# Tuning a nanobody against 5-hydroxyisourate hydrolase

The target was 5-hydroxyisourate hydrolase from Alphaproteobacteria: MAGFLTTHVLDTARGCPAEGLKIDLYRIEGKERIHLRSLTTNDDGRTDEQILPEGEFATGTYELVFHAGGYLRATGQAGADPLFLDEVPLRFGMSEADSHYHVPLLLSPYGYSTYRGS

The starting nanobody, numbered sequentially along its chain, was: QVQLVESGGGLVQAGGSLRLSCAASGFGDNWLEMAWYRQAPGKQRELVAAIYKSGGTVYADFVKGRFTISRGNAKNTVYLQMNSLSVEDTAVYYCATWVPVSSEDIEVYWGQGTQVTVSS

Here is the predicted structure of the unmutated complex.
Amino acid sequence: MAGFLTTHVLDTARGCPAEGLKIDLYRIEGKERIHLRSLTTNDDGRTDEQILPEGEFATGTYELVFHAGGYLRATGQAGADPLFLDEVPLRFGMSEADSHYHVPLLLSPYGYSTYRGS
Amino acid sequence: QVQLVESGGGLVQAGGSLRLSCAASGFGDNWLEMAWYRQAPGKQRELVAAIYKSGGTVYADFVKGRFTISRGNAKNTVYLQMNSLSVEDTAVYYCATWVPVSSEDIEVYWGQGTQVTVSS
């Protein structure tokens, strides 16, 4: 069974899922960032499709770009320009061809956290 | 069962201090973030401060250095030391913890809240 990539975006400033947050997925090959997919979080803070589905999964280096600024502006959480957190890039490696990778984002205007889901 | 129990709220005069406590149980060492939130009448609940498992902390802009979030030594206990209180700090304060409950699910658990009232 091939691996796949998922996420879950939570708004820790409001204590709820982050709905309507845009995410871009890139593959990193040397100096190149190759755009693979764009997705938007649903009302549960997840994406309706896997970010990198089983049929498209390959090991390598990837980057998720969470467009926090658009979300924070849309929810009335923007304060200054430029925003402290506008784009949140997470670059990571996926080395296990048959593993599920879950990379959530716990986001506030003041900071964020992430980890690999077990 | 995850349980969060807040204490330390009460009536205090402006300029005064309070220390809120949250005793949390039911998740052991399996947590990502503990935080204090507040909700004033007619307003939405808002983050006050958070502490990560790593010890890193974040504060809402309105805190302006007046509050400090910290962890207790031996137990999942979180404190909020609140100094230089003003009437705008009057609210119900809630403890919360963000817990991974499966490989794909994170849940937030809430306490019942403790009232803080700041008089002029």

All structures and binding outcomes here were predicted from models of the two proteins together, and none was measured.

## 1. Positions 45, 105 and 106

The first variant gave the binder tyrosine in place of Arg45, tryptophan in place of Asp105 and valine in place of Ile106, and was predicted to be very harmful. In the starting CDR3 loop, Asp105 formed a salt bridge with target Arg46, while Ile106 nestled against target Leu10, Pro104 and Tyr115. Framework Arg45 only grazed the target.

The variant could not be placed reliably. Losing a charge pair while shortening a hydrophobic side chain was a plausible cause, and the starting design remained the current lead.

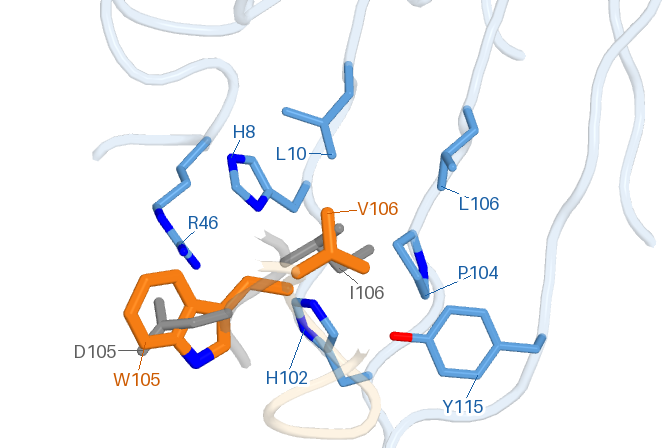
Valine in place of Ile106 and tryptophan in place of Asp105, laid onto the earlier pose, with old side chains gray, new ones orange and target residues, including Leu10, Arg46 and Tyr115, blue. Throughout, dashed lines are the polar contacts of just the one model drawn; the text counts only contacts that most of the models share.

## 2. Positions 45 and 52

Asparagine in place of Arg45, with phenylalanine in place of Tyr52, was expected to hurt badly. Arg45 had only brushed target Ala13, whereas Tyr52 in CDR2 rested against target Ser113. Phenylalanine lacks the hydroxyl that may have suited this polar neighbor, but no dependable complex emerged, and either mutation could have been responsible.

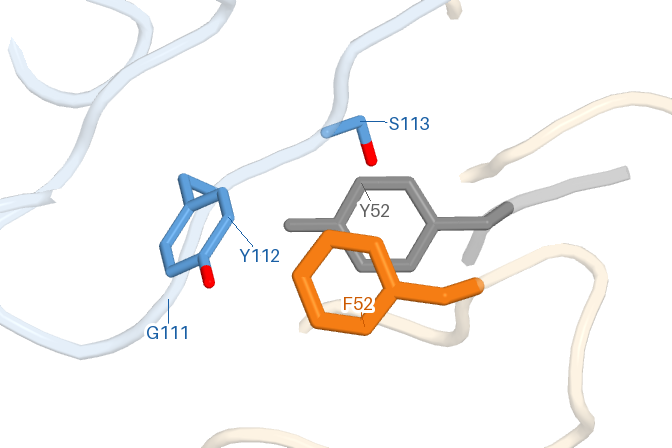
Phenylalanine in place of Tyr52, with target Gly111, Tyr112 and Ser113.

## 3. Positions 47 and 104

Next came threonine in place of Leu47 and leucine in place of Glu104, a pair predicted to be severely harmful. Framework Leu47 had lain against target Ala13 and Tyr110, sharing a backbone hydrogen bond with the former. Glu104 in CDR3 had hydrogen-bonded to target His100, leaned on it and His102, and made a backbone hydrogen bond with target Arg46.

The variant's position was uncertain. Threonine offers less nonpolar surface and leucine's side chain cannot hydrogen-bond, so both patches may have suffered.

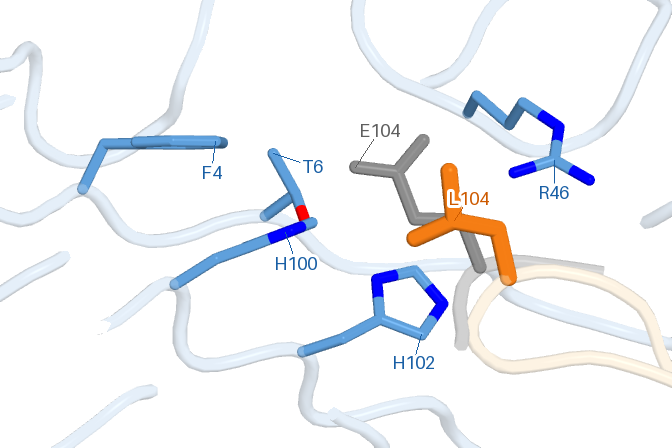
Leucine in place of Glu104, with target Arg46, His100 and His102.

## 4. Positions 33 and 101

Methionine in place of Glu33 and isoleucine in place of Val101 were together expected to help. In CDR1, Met33 sat against target Thr12 as the glutamate had, while position 101 in CDR3 made no lasting contact before or after.

The contacts thus left the gain unexplained. An uncharged, flexible methionine may have been easier to bury beside threonine's methyl group, or isoleucine may have steadied the loop. Both mutations were carried forward in the current lead.

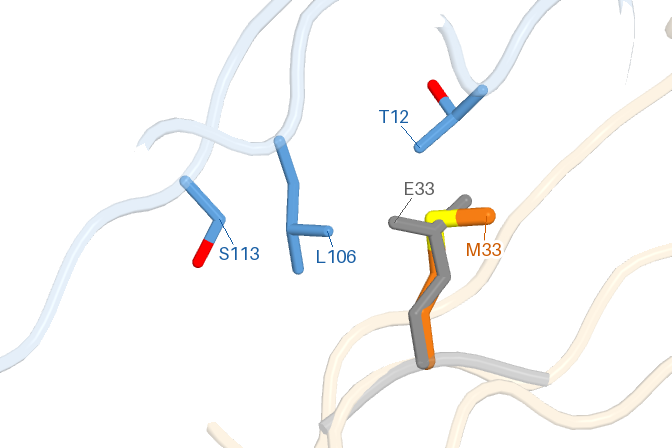
Methionine in place of Glu33, with target Thr12, Leu106 and Ser113.

## 5. Positions 52 and 100

With arginine in place of Tyr52 and leucine in place of Pro100, the change was predicted to be very harmful. The tyrosine had met target Ser113, and the CDR3 proline had just skimmed target Tyr115. No trustworthy binding arrangement was found afterward. Trading a ring for a long, charged chain could have spoiled the CDR2 fit, though leucine might also have disturbed CDR3.

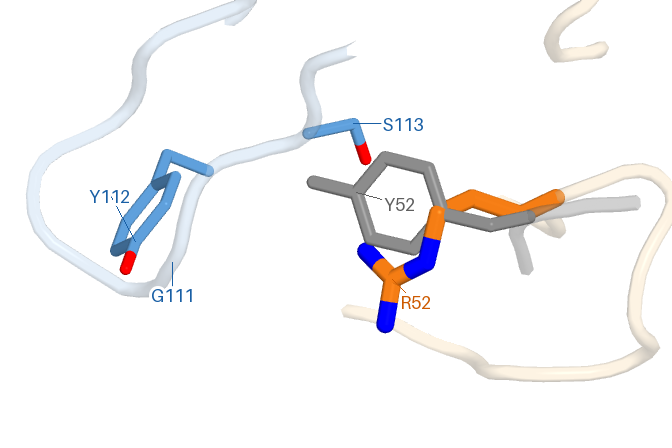
Arginine in place of Tyr52, with target Gly111, Tyr112 and Ser113.

## 6. Positions 98 and 104

This variant carried histidine in place of Trp98 and asparagine in place of Glu104, which were expected to hurt greatly. In the current lead, Trp98 in CDR3 covered target Leu10, Thr12 and Gly15, and Glu104 engaged target Arg46, His100 and His102. Both replacements were smaller and may have fallen short of those partners, but the modeled complex was too uncertain to tell.

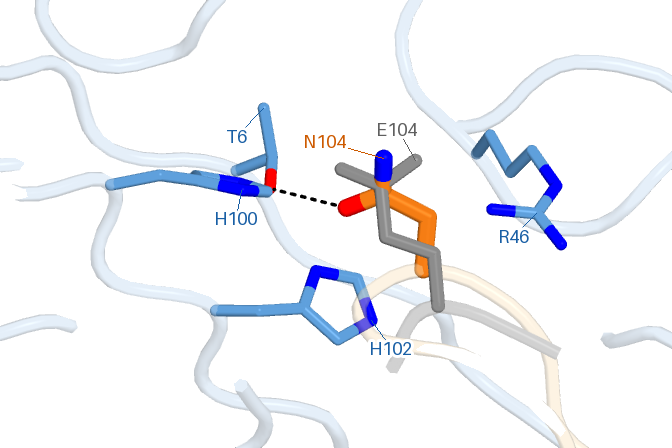
Asparagine in place of Glu104, with target Arg46, His100 and His102.

## 7. Positions 54 and 56

Two CDR2 mutations, glycine in place of Ser54 and arginine in place of Gly56, were predicted to be highly harmful. Neither original residue had consistently touched the target. Arg56 added a hydrogen bond to the backbone of target Tyr112, and binder Tyr37 and Trp110 gained contact with target Gly15.

Added contacts did not account for a poorer result. Because glycine allows unusual backbone angles, moving it may have strained the turn.

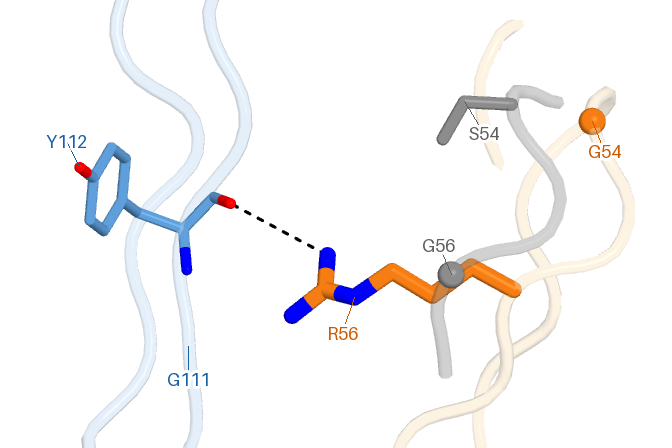
Arginine in place of Gly56 and glycine in place of Ser54, with target Gly111 and Tyr112.

## 8. Positions 46, 52 and 98

Combining methionine in place of Glu46, aspartate in place of Tyr52 and histidine in place of Trp98 was expected to hurt severely. Framework Glu46 had hardly reached target Ala13, but Tyr52 had bordered target Ser113 and Trp98 had spanned target Leu10, Thr12 and Gly15. The variant had no reliable placement, perhaps because two broad rings gave way to smaller, more polar groups.

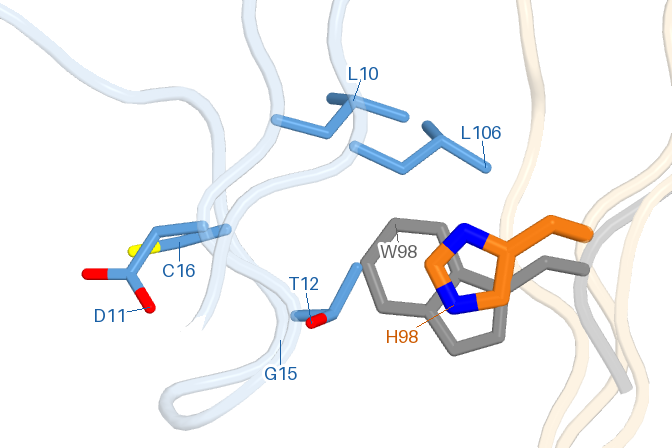
Histidine in place of Trp98, with target Leu10, Thr12 and Gly15.

## 9. Positions 47 and 103

Asparagine in place of Leu47, alongside threonine in place of Ser103, was predicted to be harmful. Asn47 kept the backbone hydrogen bond and contact with target Ala13 but lost target Tyr110. In CDR3, Thr103 stayed against target Ser118 and added a hydrogen bond to its backbone, while binder Trp110 picked up target Gly15.

One reading was that leucine's nonpolar fit against the tyrosine ring was worth more than these gains.

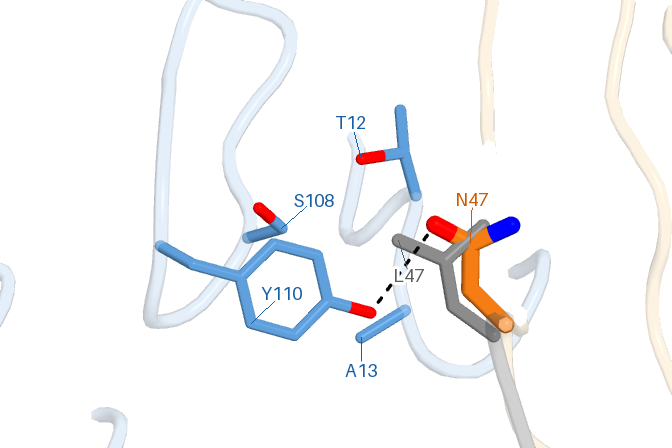
Asparagine in place of Leu47, with target Ala13 and Tyr110.

## 10. Positions 46 and 98

Valine in place of Glu46 and arginine in place of Trp98 were expected to hurt a great deal. Glu46 had been marginal at target Ala13, so suspicion fell on the tryptophan's loss from target Leu10, Thr12 and Gly15. Arginine is also large, but its charge probably suited that mostly nonpolar surface poorly. The new contacts could not be established.

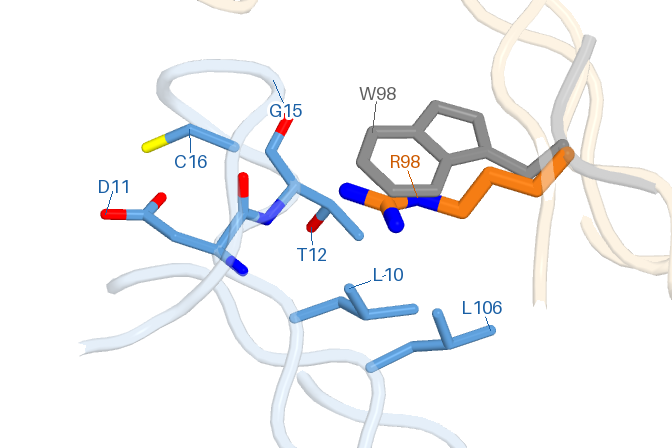
Arginine in place of Trp98, laid onto the earlier pose, with target Leu10, Thr12 and Gly15.

## 11. Positions 53, 54 and 56

CDR2 received arginine in place of Lys53, aspartate in place of Ser54 and serine in place of Gly56, a set predicted to be helpful. None of these positions held a persistent target contact before or after, so any benefit was presumably indirect, through loop shape or charge. Glycine at 56 was evidently dispensable in this setting, which suggested that its loss alone did not explain variant 7. All three mutations joined the current lead.

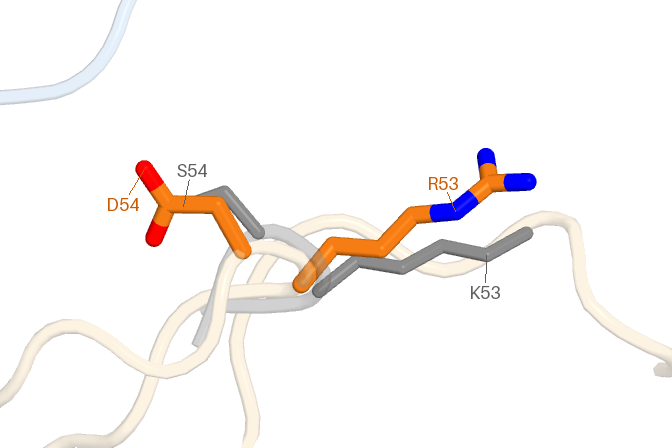
Arginine in place of Lys53 and aspartate in place of Ser54, with no target residue near enough to draw.

## 12. Positions 46 and 52

Putting aspartate in place of Glu46 and histidine in place of Tyr52 was predicted to be very harmful. Position 46 still only brushed target Ala13, but His52 kept just a trace of tyrosine's contact with target Ser113. The smaller ring was the likelier culprit. Every replacement of Tyr52 so far had fared badly, although always alongside other mutations.

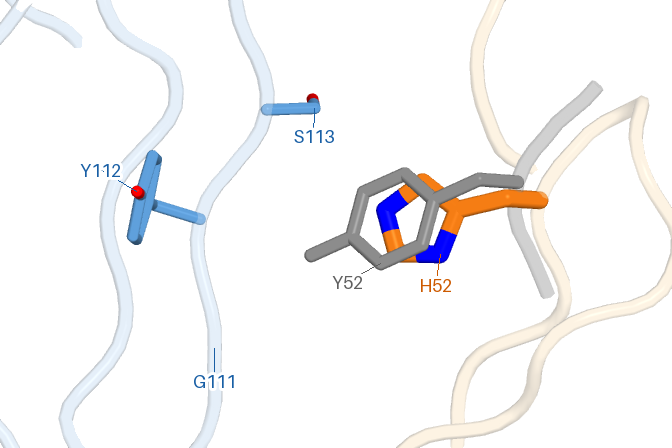
Histidine in place of Tyr52, with target Gly111, Tyr112 and Ser113.

## 13. Positions 100 and 103

Alanine in place of Pro100, paired with arginine in place of Ser103, was expected to help. Ala100 skimmed target Tyr115 as proline had. Where serine had met only target Ser118, Arg103 also reached target His100, His102 and Gly117, and hydrogen-bonded to His100.

Arginine's length and polar tip plausibly drove the gain, though alanine's share could not be separated. Binder Tyr37 lost its close packing against target Thr12, yet the variant became the current lead.

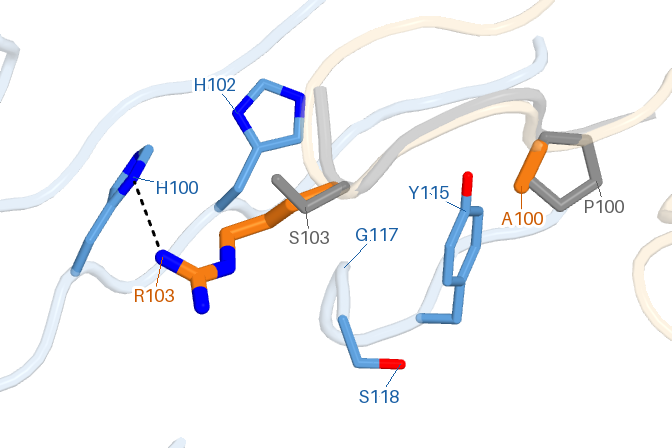
Arginine in place of Ser103 and alanine in place of Pro100, with target His100, His102, Tyr115, Gly117 and Ser118.

## 14. Positions 98 and 104

Histidine in place of Trp98, this time with tyrosine in place of Glu104, was expected to hurt badly. Tyr104 preserved the links to target Arg46, His100 and His102. His98 held target Leu10 and Thr12 but no longer reached Gly15. Elsewhere, binder Arg103 lost target His102, and binder Tyr37 settled back against target Thr12.

Too small a ring at 98 would fit the earlier histidine variants, though the bulky tyrosine may also have displaced its neighbor.

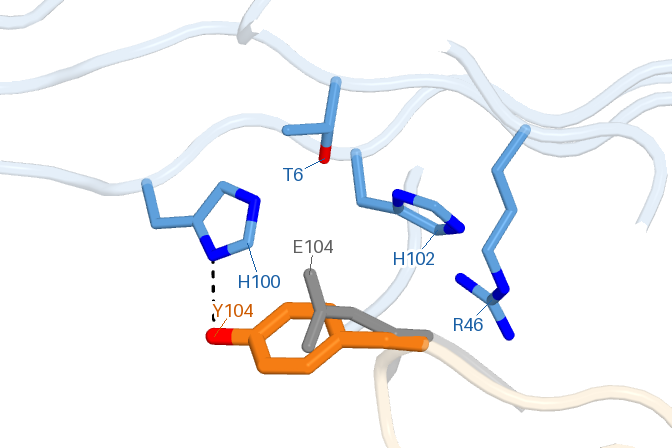
Tyrosine in place of Glu104, with target Arg46, His100 and His102.

## 15. Positions 103, 104 and 108

Proline in place of Arg103, arginine in place of Glu104 and leucine in place of Val108 were predicted to be harmful as a group. Pro103 lost target His100, hydrogen bond included, and only grazed target His102, Gly117 and Ser118. Arg104 retained glutamate's contacts, and Leu108 newly reached target Gly15.

The shorter reach at 103 was the most visible cost. A positive charge at 104, near target Arg46, may have added to it.

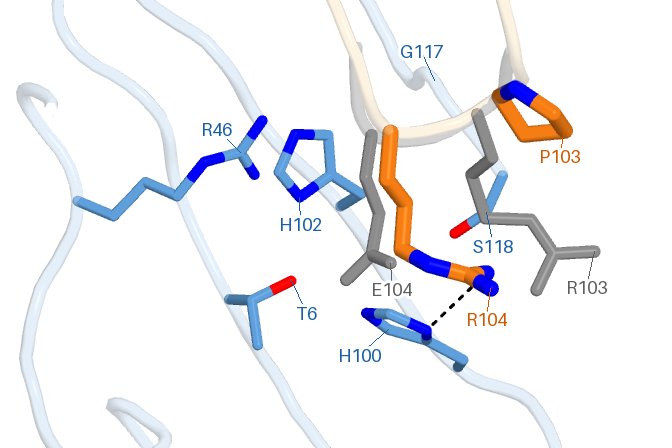
Arginine in place of Glu104 and proline in place of Arg103, with target Arg46, His100, His102 and Ser118.

## 16. Positions 47, 104 and 106

This variant had aspartate in place of Leu47, arginine in place of Glu104 and valine in place of Ile106, a combination expected to hurt severely. No convincing complex was obtained. Judging from the old contacts, it put a charge by target Ala13 and Tyr110, reversed another near target Arg46, and trimmed the side chain facing target Leu10, Pro104 and Tyr115. Any of these could have contributed, and none was kept.

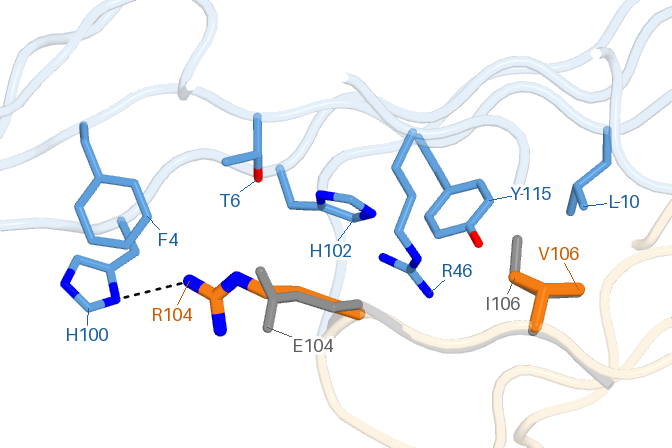
Arginine in place of Glu104 and valine in place of Ile106, with target Leu10, Arg46, His100, His102 and Tyr115.

## The resulting design

Variant 13 was the best overall, with a confidently modeled interface and a far better predicted outcome than the start. It carried the new residues Met33, Arg53, Asp54, Ser56, Ala100, Ile101 and Arg103.

Its sequence was: QVQLVESGGGLVQAGGSLRLSCAASGFGDNWLMMAWYRQAPGKQRELVAAIYRDGSTVYADFVKGRFTISRGNAKNTVYLQMNSLSVEDTAVYYCATWVAISREDIEVYWGQGTQVTVSS

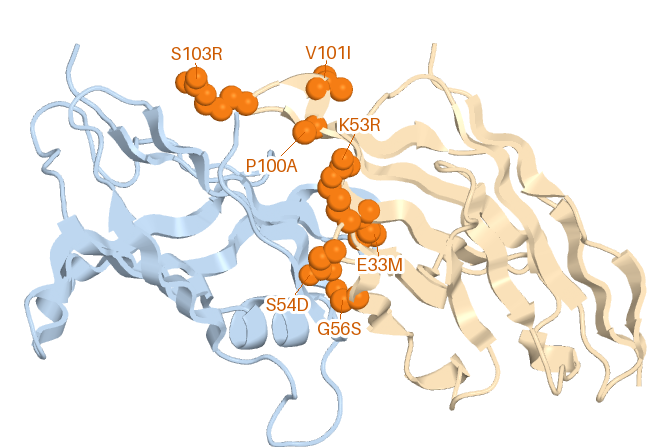
The whole final complex, with the target pale blue, the binder pale orange and side chains that differ from the start as orange spheres.

## What this target wants from a binder

The predictions favored substantial nonpolar or aromatic side chains at four binder positions: Trp98 over target Leu10, Thr12 and Gly15; Ile106 against target Leu10, Pro104 and Tyr115; Leu47 by target Ala13 and Tyr110; and Tyr52 at target Ser113. Around them, binder Met33 and Tyr37 met target Thr12, binder Leu32 met target Leu106 and Tyr115, and binder Val58, Ala60 and Asp61 lined target Tyr110.

At the polar patch, they favored a long hydrogen-bonding arginine at 103, reaching the target's His100, His102 and C-terminus, followed by acidic Glu104 and Asp105 near target Arg46.

They disfavored variants that shrank or charged the nonpolar and aromatic residues, or replaced either acid, even when new contacts appeared. Because mutations always came in groups, each preference for a single position remained an inference.